# An antibody Fv against a PqqD family protein: design review

The target was a PqqD family protein from the Terrabacteria group: MTFPSRQHVTVPEHVLFRELKGEAVLLNLVNECYFGLDAMGTTMWQKLTTQSTVQEAYEVLLSSYAVAPDVLQTDITRLITELVENGLLELSDG

The starting antibody Fv was: VH: QVQLVQSGAEVKKPGSSVKVSCKASGGTDSDYLYSWVRQAPGQGLEWMGRIVDFEDYRNYAQKFQGRVTITADKSTSTAYMELSSLRSEDTAVYYCARSQPFQAHNPNYKRKEVWGQGTAVTVSS VL: DIQMTQSPSSLSASVGDRVTITCRASQSVDDYLSWYQQKPGKAPKLLIYAASNLGSGVPSRFSGSGSGTDFTLTITSLQPEDFATYYCQQTGGLIYTFGQGTKVEIK

Predicted starting complex, target first:
């Protein structure tokens, strides 16, 4: 998928999030699958789920971390793709 | 190889409560989901609810809300189901089932469930 | 709650027969549909999960198909050990529900 800059990220009701020592686990209660997030993945997820759009989350992350803009876009897109494919996030149009 | 061993059969009076235990044996402790399913004589399966033992998260079928409590003790690898205000319609075999969450991107995943042997509960005057 | 309706309630079949059991959900459950086998006096056994995936140790003569509201369990060559009751279960929501069951009997 291409970078979904204008879309909103929502967390389905059946997805549990647990953070432990800067890392996280997402559990999909419907299919009983979990997805582990390392420290950076956890930070990306937290911004994606608290900011209005993916673009806004990207801008916050870019201003907060020493990371190349294209690398960050690629990492966010990869994370969103994996999480949507496993029913752990949903994308919607504004 | 993990086995789930449930507590023994019980005979109860209407209005009382029952608490059934479900102990996992032979396995290394990990994060699990426990479900409870009952079956009245000659009838089909009925899902009662579940607990996610590492989250202490529970949800119950609407029919049992207010009467059922599902708990787990990770230190003893034991899940419990307590059903209160028993009636004759609660006469059934009560099963526990356990599953382990798997990583979402594992291409070799095959779903595996372990079931207890069942606990017969009879509610009569 | 999502209601699950199985058809037929029972059937008689011979060893070697192809058996088809259907399950209908009252609303879409995507592919979150499992099939279970239960023999008298025993706990249920998972056969199929996510509509079409075989559970661990399940023979390939069992197959599942469907999505949304209509699902099918097929046994391509019935064996003596397959005489049992079969249940579908939806897991498309937070509250799971079983179908009423289909008893497969020897003819």
């Amino acid at each position: 998928m291409t970078f979904p800059s204008r879309q909103h990220v929502t967390v389905p009701e059946h997805v549990l999030f647990r953070e432990l020592k800067g890392e996280a686990v997402l559990l999909n209660l419907v299919n009983e699958c979990y997805f582990g997030l390392d420290a950076m993945g956890t930070t990306m997820w937290q911004k994606l789920t608290t900011q209005s759009t993916v673009q806004e989350a990207y801008e916050v992350l870019l201003s907060s971390y020493a990371v190349a803009p294209d690398v960050l876009q690629t990492d966010i897109t990869r994370l969103i793709t994996e999480l949507v494919e496993n029913g752990l996030l949903e994308l919607s149009d504004g | 190889q993990v086995q789930l061993v449930q507590s023994g059969a019980e005979v109860k009076k209407p209005g009382s409560s029952v608490k059934v235990s479900c102990k996992a044996s032979g396995g290394t402790d990990s994060d699990y989901l426990y479900s409870w399913v009952r079956q009245a004589p000659g009838q089909g399966l009925e899902w009662m609810g579940r607990i996610v033992d590492f989250e202490d998260y529970r949800n119950y079928a609407q029919k049992f809300q207010g009467r059922v409590t599902i708990t787990a003790d990770k230190s003893t690898s034991t899940a419990y189901m307590e059903l209160s205000s028993l009636r004759s319609e609660d006469t059934a075999v009560y099963y526990c089932a356990r599953s382990q969450p798997f990583q979402a991107h594992n291409p070799n995943y095959k779903r595996k469930e372990v079931w207890g042997q069942g606990t017969a509960v009879t509610v009569s005057s | 709650d999502i209601q699950m309706t199985q058809s037929p309630s029972s059937l008689s079949a011979s060893v070697g027969d192809r058996v088809t059991i259907t399950c209908r959900a009252s609303q879409s459950v995507d592919d979150y549909l499992s099939w279970y086998q239960q023999k008298p006096g025993k706990a249920p056994k998972l056969l199929i999960y996510a509509a079409s995936n075989l559970g661990s140790g399940v023979p390939s003569r069992f197959s599942g198909s469907g999505s949304g509201t209509d699902f099918t369990l097929t046994i391509t060559s019935l064996q003596p050990e397959d005489f049992a009751t079969y249940y579908c279960q939806q897991t498309g929501g937070l509250i799971y529900t079983f179908g009423q069951g289909t008893k497969v009997e020897i003819k």

The site centred on target strands bearing Leu16, Phe17, Arg18, Val25, Leu27, Glu32, Cys33, Tyr34 and Phe35. Loops contributed His14, Leu29, Val30 and Asn31, while Glu82 and Asn86 were helical.

Binder residues carry the prefix H: (heavy) or L: (light), target residues carry none, and numbering is sequential along each chain. All structures were modeled, so every effect on binding is a prediction rather than a measurement.

## Valine in place of L:Thr91, proline in place of L:Leu94

These two CDR-L3 substitutions were predicted to be deleterious relative to the starting design. Valine removed a hydroxyl and proline restricted the backbone, but neither design could be placed reliably on the target, so no contacts explained the result. The starting design remained the current lead.

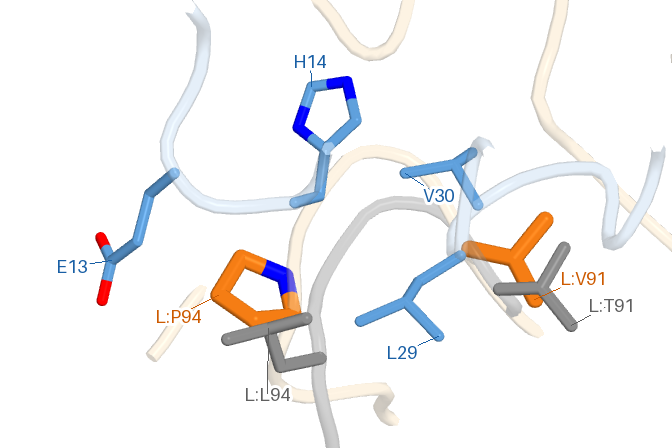
Valine in place of L:Thr91 and proline in place of L:Leu94, with old side chains gray, new ones orange, and target Glu13, His14, Leu29 and Val30 blue. The close-ups each come from a single predicted structure, whose polar contacts are dashed; the text goes by what most predictions agree on, which may be fewer bonds.

## Isoleucine in place of L:Thr91

Isoleucine alone at this position was also predicted to be deleterious. The binding mode stayed uncertain, leaving no structural explanation for why a larger, nonpolar side chain fared worse than threonine.

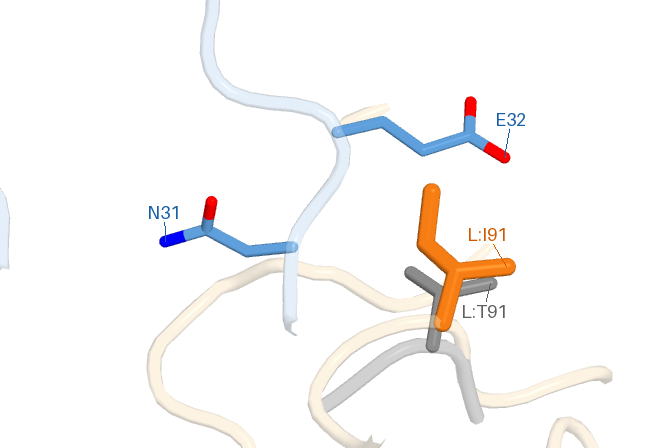
Isoleucine in place of L:Thr91 with target Asn31 and Glu32, the old binder overlaid on the new pose.

## Phenylalanine in place of H:Glu55

This CDR-H2 substitution was predicted to be strongly beneficial. With glutamate, the Fv had no dependable position on the target. With phenylalanine, it settled against the strands, the ring touching Leu16, Phe17, Arg18, Val25 and Leu27.

That patch was mostly hydrophobic, and even arginine offers a nonpolar stem. An aromatic ring probably suited it because it could bury this surface, whereas a carboxylate is costly to strip of water. The mutant became the current lead.

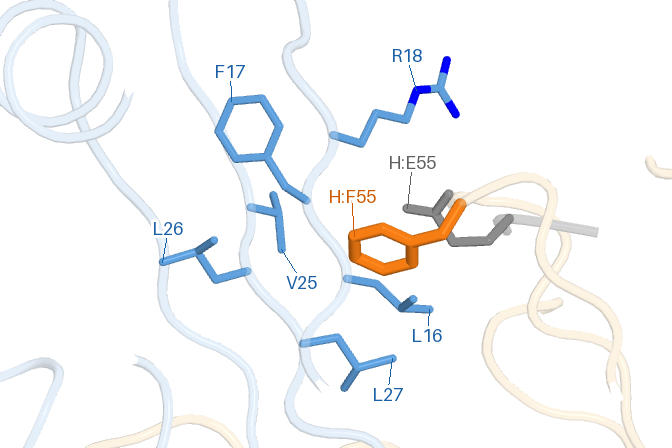
Phenylalanine in place of H:Glu55, with target Leu16, Phe17, Arg18, Val25 and Leu27.

## Isoleucine in place of H:Asp31, lysine in place of H:Phe102

Together, these substitutions were predicted to be beneficial. In CDR-H1, the aspartate had made no lasting contact, whereas isoleucine rested against Tyr34. In CDR-H3, lysine gave up the phenylalanine's packing against Glu32 and Cys33 but kept the backbone-to-backbone hydrogen bonds with Glu32 and Tyr34. Neighbouring H:Pro101 gained contact with Glu32.

Nonpolar cover for Tyr34 was a plausible source of the gain, although the two effects could not be separated. Both substitutions were carried forward.

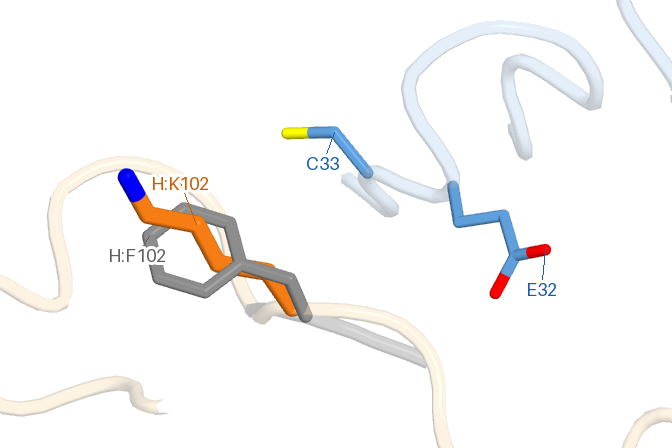
Lysine in place of H:Phe102, with target Glu32 and Cys33.

## Leucine in place of H:Phe54, arginine in place of H:Ser99

The prediction for this pair was beneficial. In CDR-H3, serine's hydrogen bond to Glu32 became a salt bridge from arginine. In CDR-H2, leucine preserved the backbone hydrogen bond to Arg18 and the contact with Val25, but not the ring's packing against Arg18.

Elsewhere, H:Val52 reached Leu27, while H:Arg50 eased away from Leu29 and L:Leu94 from Glu13 and His14. Charge pairing with Glu32 may have outweighed those losses, though neither substitution was tested alone. Both entered the current lead.

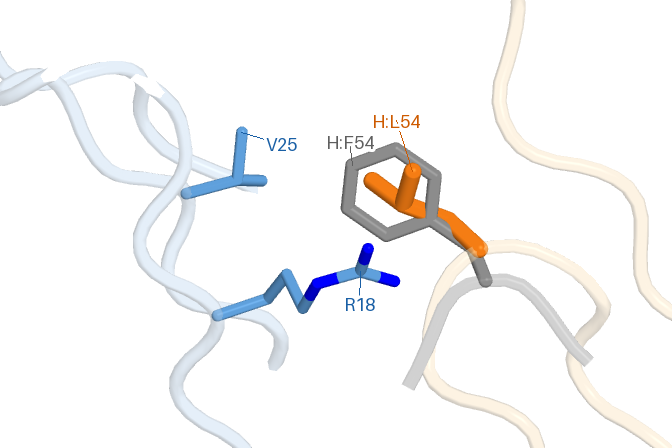
Leucine in place of H:Phe54, with target Arg18 and Val25.

## Glutamine in place of H:Leu54, leucine in place of L:Tyr32

This mutant was predicted to be deleterious. Glutamine kept the backbone hydrogen bond to Arg18 and added another hydrogen bond to it, but lost Val25. In CDR-L1, tyrosine had covered Val30 and Asn31, while leucine reached only Val30. H:Val52 also lost Leu27, and L:Tyr96 gained a hydrogen bond to Glu32.

The new hydrogen bonds apparently did not repay the lost packing, perhaps because water competes for such partners. Either substitution could have been responsible, and both were dropped.

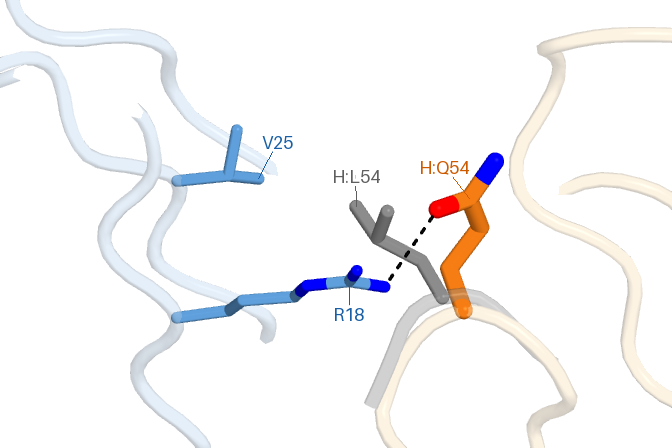
Glutamine in place of H:Leu54, with target Arg18 and Val25.

## Lysine in place of L:Tyr32, isoleucine in place of L:Leu94

A neutral effect was predicted for these light-chain substitutions. Lysine retained both of tyrosine's partners, Val30 and Asn31, suggesting that its long aliphatic stem could stand in for a ring. Isoleucine only grazed Leu29, against which leucine had packed. The current lead was unchanged.

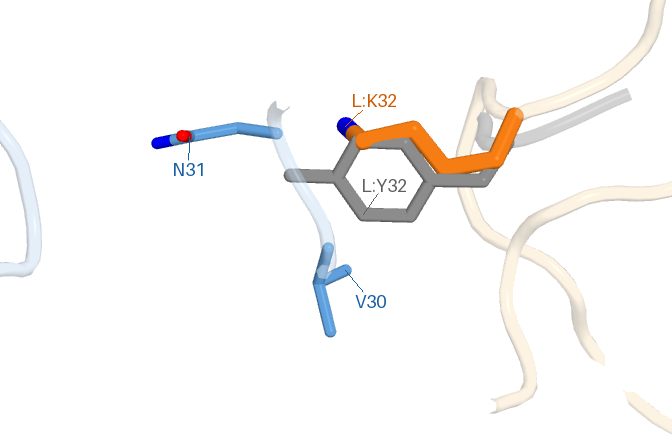
Lysine in place of L:Tyr32, with target Val30 and Asn31.

## Valine in place of H:Arg50, tyrosine in place of H:Leu54

This CDR-H2 pair was predicted to be neutral. Arginine had only brushed Leu29, so little contact was sacrificed when valine fell out of reach. Tyrosine kept the backbone hydrogen bond and the Val25 contact and added packing against Arg18, while H:Val52 lost Leu27. These small changes may have offset one another, and neither substitution was kept.

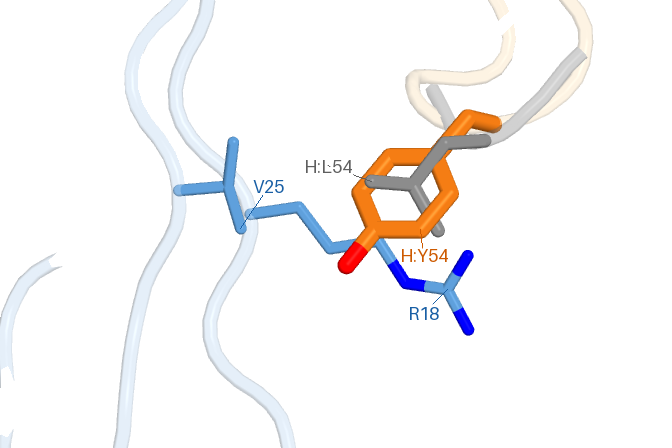
Tyrosine in place of H:Leu54, with target Arg18 and Val25.

## Histidine in place of H:Lys102

Histidine here was predicted to be neutral. It made the same hydrogen bonds to Glu32 and Tyr34 as lysine and, earlier, phenylalanine. Those bonds joined backbone to backbone, which probably explained the tolerance. H:Leu33 lost its contact with Glu32 at no evident cost, and lysine stayed.

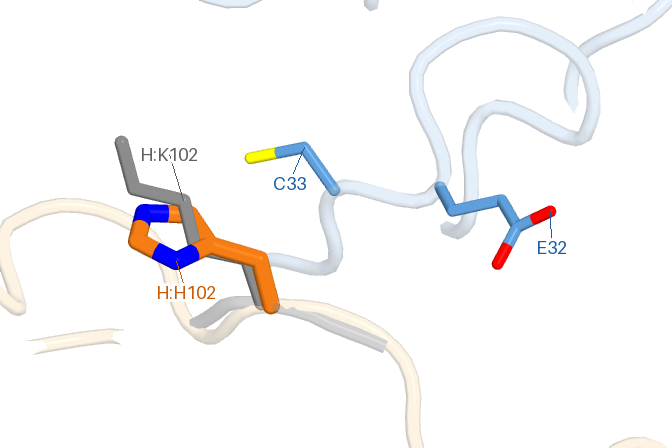
Histidine in place of H:Lys102, with target Glu32 and Cys33.

## Tyrosine in place of H:Phe55, asparagine in place of H:Tyr57

The combined effect was predicted to be neutral. H:Tyr55 still lay against Leu16, Phe17, Arg18 and Leu27, and exchanged packing against Val25 for a hydrogen bond to its backbone. H:Asn57 kept Leu16 but lost Leu29. Contacts from H:Val52 to Leu27 and from H:Leu54 to Val25 also disappeared.

Keeping a ring in the hydrophobic patch seemed to matter more than these surrounding contacts. The mutant was not carried forward.

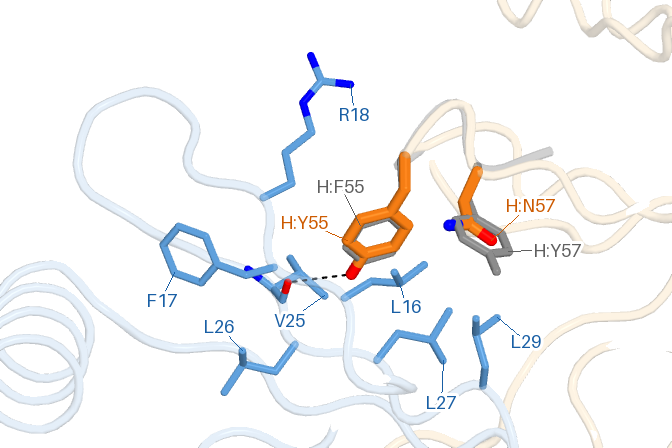
Tyrosine in place of H:Phe55 and asparagine in place of H:Tyr57, with target Leu16, Phe17, Arg18, Val25, Leu27 and Leu29.

## Isoleucine in place of L:Leu94

On its own, this substitution was predicted to be neutral. Leucine had rested against Leu29, whereas isoleucine, which branches closer to the backbone, made no persistent target contact. The Leu29 contact therefore appeared to contribute little. The current lead kept leucine.

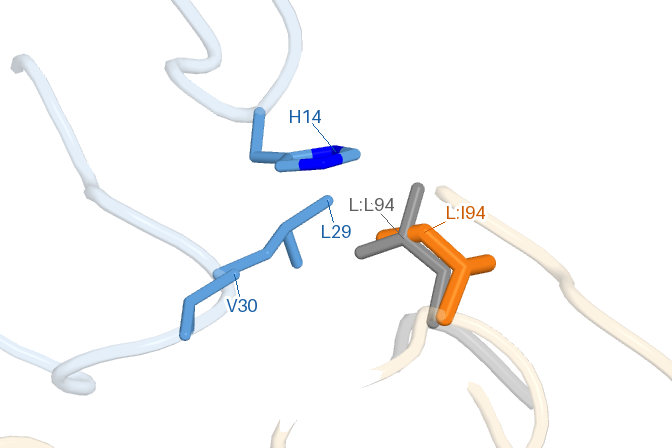
Isoleucine in place of L:Leu94, with target His14, Leu29 and Val30.

## Arginine in place of H:His105

For this CDR-H3 substitution, the prediction was neutral. Histidine had only skimmed Phe35 and Glu82, while arginine packed against the former and formed a salt bridge with the latter. H:Ala104 also gained contact with Asn86.

The added contacts did not explain the lack of improvement. Desolvating and ordering a flexible, charged side chain may have cost as much as it returned. Histidine was retained.

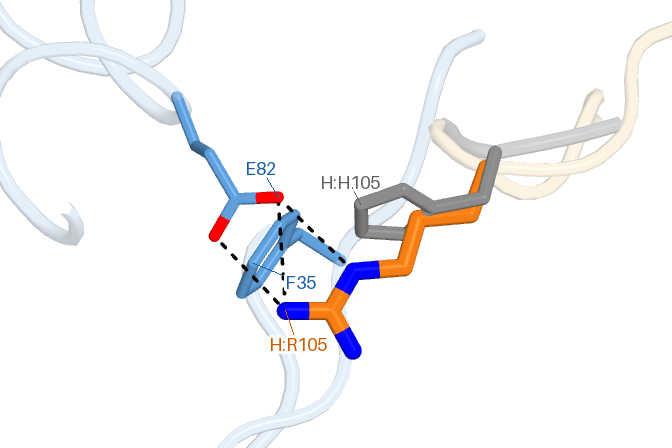
Arginine in place of H:His105, with target Phe35 and Glu82.

## Aspartate in place of H:Tyr57

Aspartate was predicted to be neutral at this CDR-H2 position. Like asparagine, it touched Leu16 but fell short of Leu29, tyrosine's other partner. Tolerance of a small, charged residue suggested that the position remained partly exposed to water. The current lead stood.

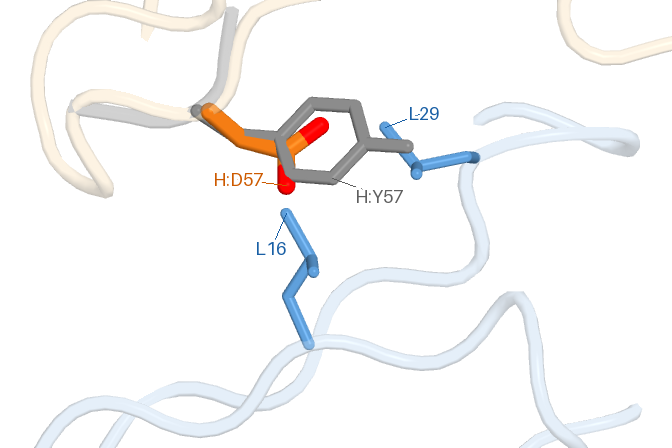
Aspartate in place of H:Tyr57, with target Leu16 and Leu29.

## Methionine in place of H:Tyr57

The methionine mutant was likewise predicted to be neutral. Its flexible, nonpolar side chain reproduced tyrosine's contacts with Leu16 and Leu29. Since keeping and losing Leu29 gave similar outcomes, that contact was probably dispensable. Tyrosine stayed.

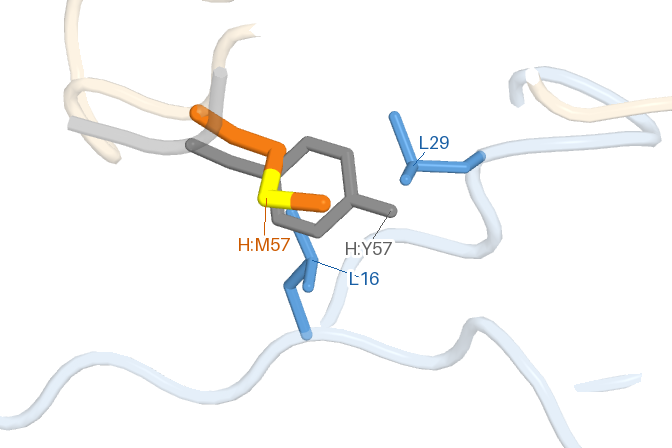
Methionine in place of H:Tyr57, with target Leu16 and Leu29.

## Glutamine in place of H:Leu33, tyrosine in place of H:Phe55

These substitutions were predicted to be neutral together. In CDR-H1, glutamine lost leucine's contact with Glu32. Tyrosine again traded Val25 packing for a hydrogen bond to that residue's backbone while holding the rest of the patch, and H:Val52 lost Leu27. The preserved ring probably sustained the interface, but neither substitution was adopted.

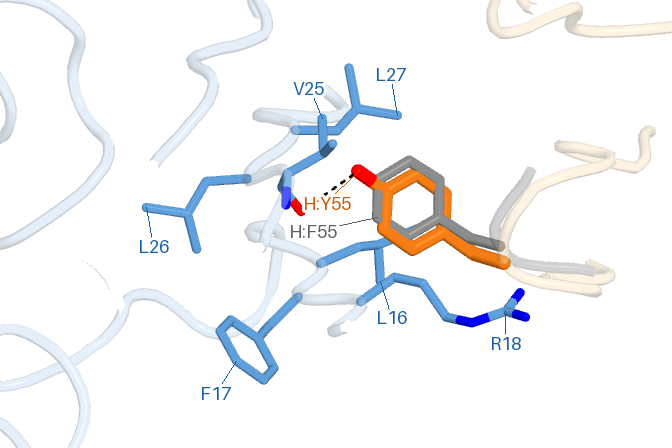
Tyrosine in place of H:Phe55, with target Leu16, Phe17, Arg18, Val25 and Leu27.

## Tryptophan in place of H:Phe55, aspartate in place of H:Tyr57

A neutral outcome was predicted for this pair. Tryptophan covered the same residues as phenylalanine and added a hydrogen bond to the Phe17 backbone. Aspartate again touched only Leu16, and H:Leu54 lost Val25. Because aspartate alone had been neutral, the larger ring appeared to be accommodated without advantage. The current lead was retained.

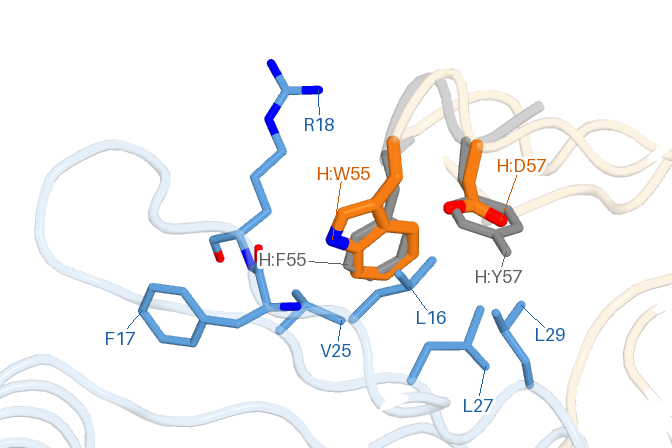
Tryptophan in place of H:Phe55 and aspartate in place of H:Tyr57, with target Leu16, Phe17, Arg18, Val25, Leu27 and Leu29.

## The final design

The best design overall carried H:Ile31, H:Leu54, H:Phe55, H:Arg99 and H:Lys102, with an unchanged light chain. Its interface was modeled with confidence, and it was predicted to be far better than the start.

Its sequence was: VH: QVQLVQSGAEVKKPGSSVKVSCKASGGTDSIYLYSWVRQAPGQGLEWMGRIVDLFDYRNYAQKFQGRVTITADKSTSTAYMELSSLRSEDTAVYYCARRQPKQAHNPNYKRKEVWGQGTAVTVSS VL: DIQMTQSPSSLSASVGDRVTITCRASQSVDDYLSWYQQKPGKAPKLLIYAASNLGSGVPSRFSGSGSGTDFTLTITSLQPEDFATYYCQQTGGLIYTFGQGTKVEIK

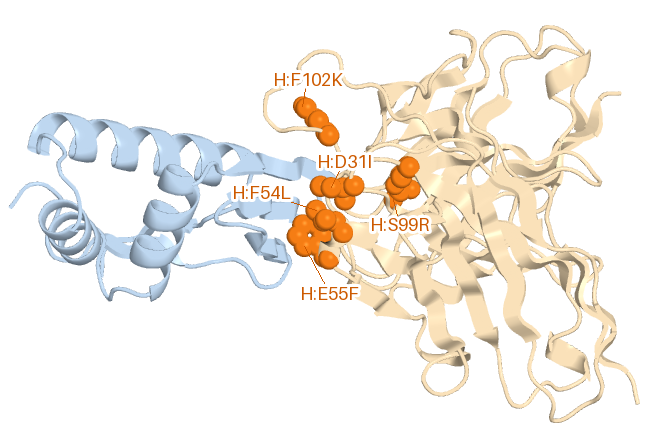
The final complex, with the target pale blue, the binder pale orange, and side chains that differ from the start as orange spheres.

## What this target wants from a binder

Above all, the predictions favored an aromatic ring at H:55, against the patch formed by Leu16, Phe17, Arg18, Val25 and Leu27. Phenylalanine sufficed. Tyrosine and tryptophan, tested only alongside other substitutions, appeared comparable.

Around Glu32 and Tyr34, the favored arrangement combined backbone hydrogen bonds from H:102 and H:104, packing from H:Pro101, and salt bridges to Glu32 from H:Arg99 and H:Arg111. Isoleucine at H:31 covered Tyr34, although its benefit, like that of H:Arg99, was never isolated.

Leucine or an aromatic residue suited H:54, near Val25, and L:32 seemed best served by a side chain long enough to span Val30 and Asn31. H:57, H:102, H:105 and L:94 accepted the single substitutions tried without improving.

The predictions argued against glutamate at H:55, isoleucine at L:91, valine at L:91 combined with proline at L:94, and glutamine at H:54 combined with leucine at L:32. Extra hydrogen bonds from H:54 or H:55 and a salt bridge to Glu82 came with no predicted gain.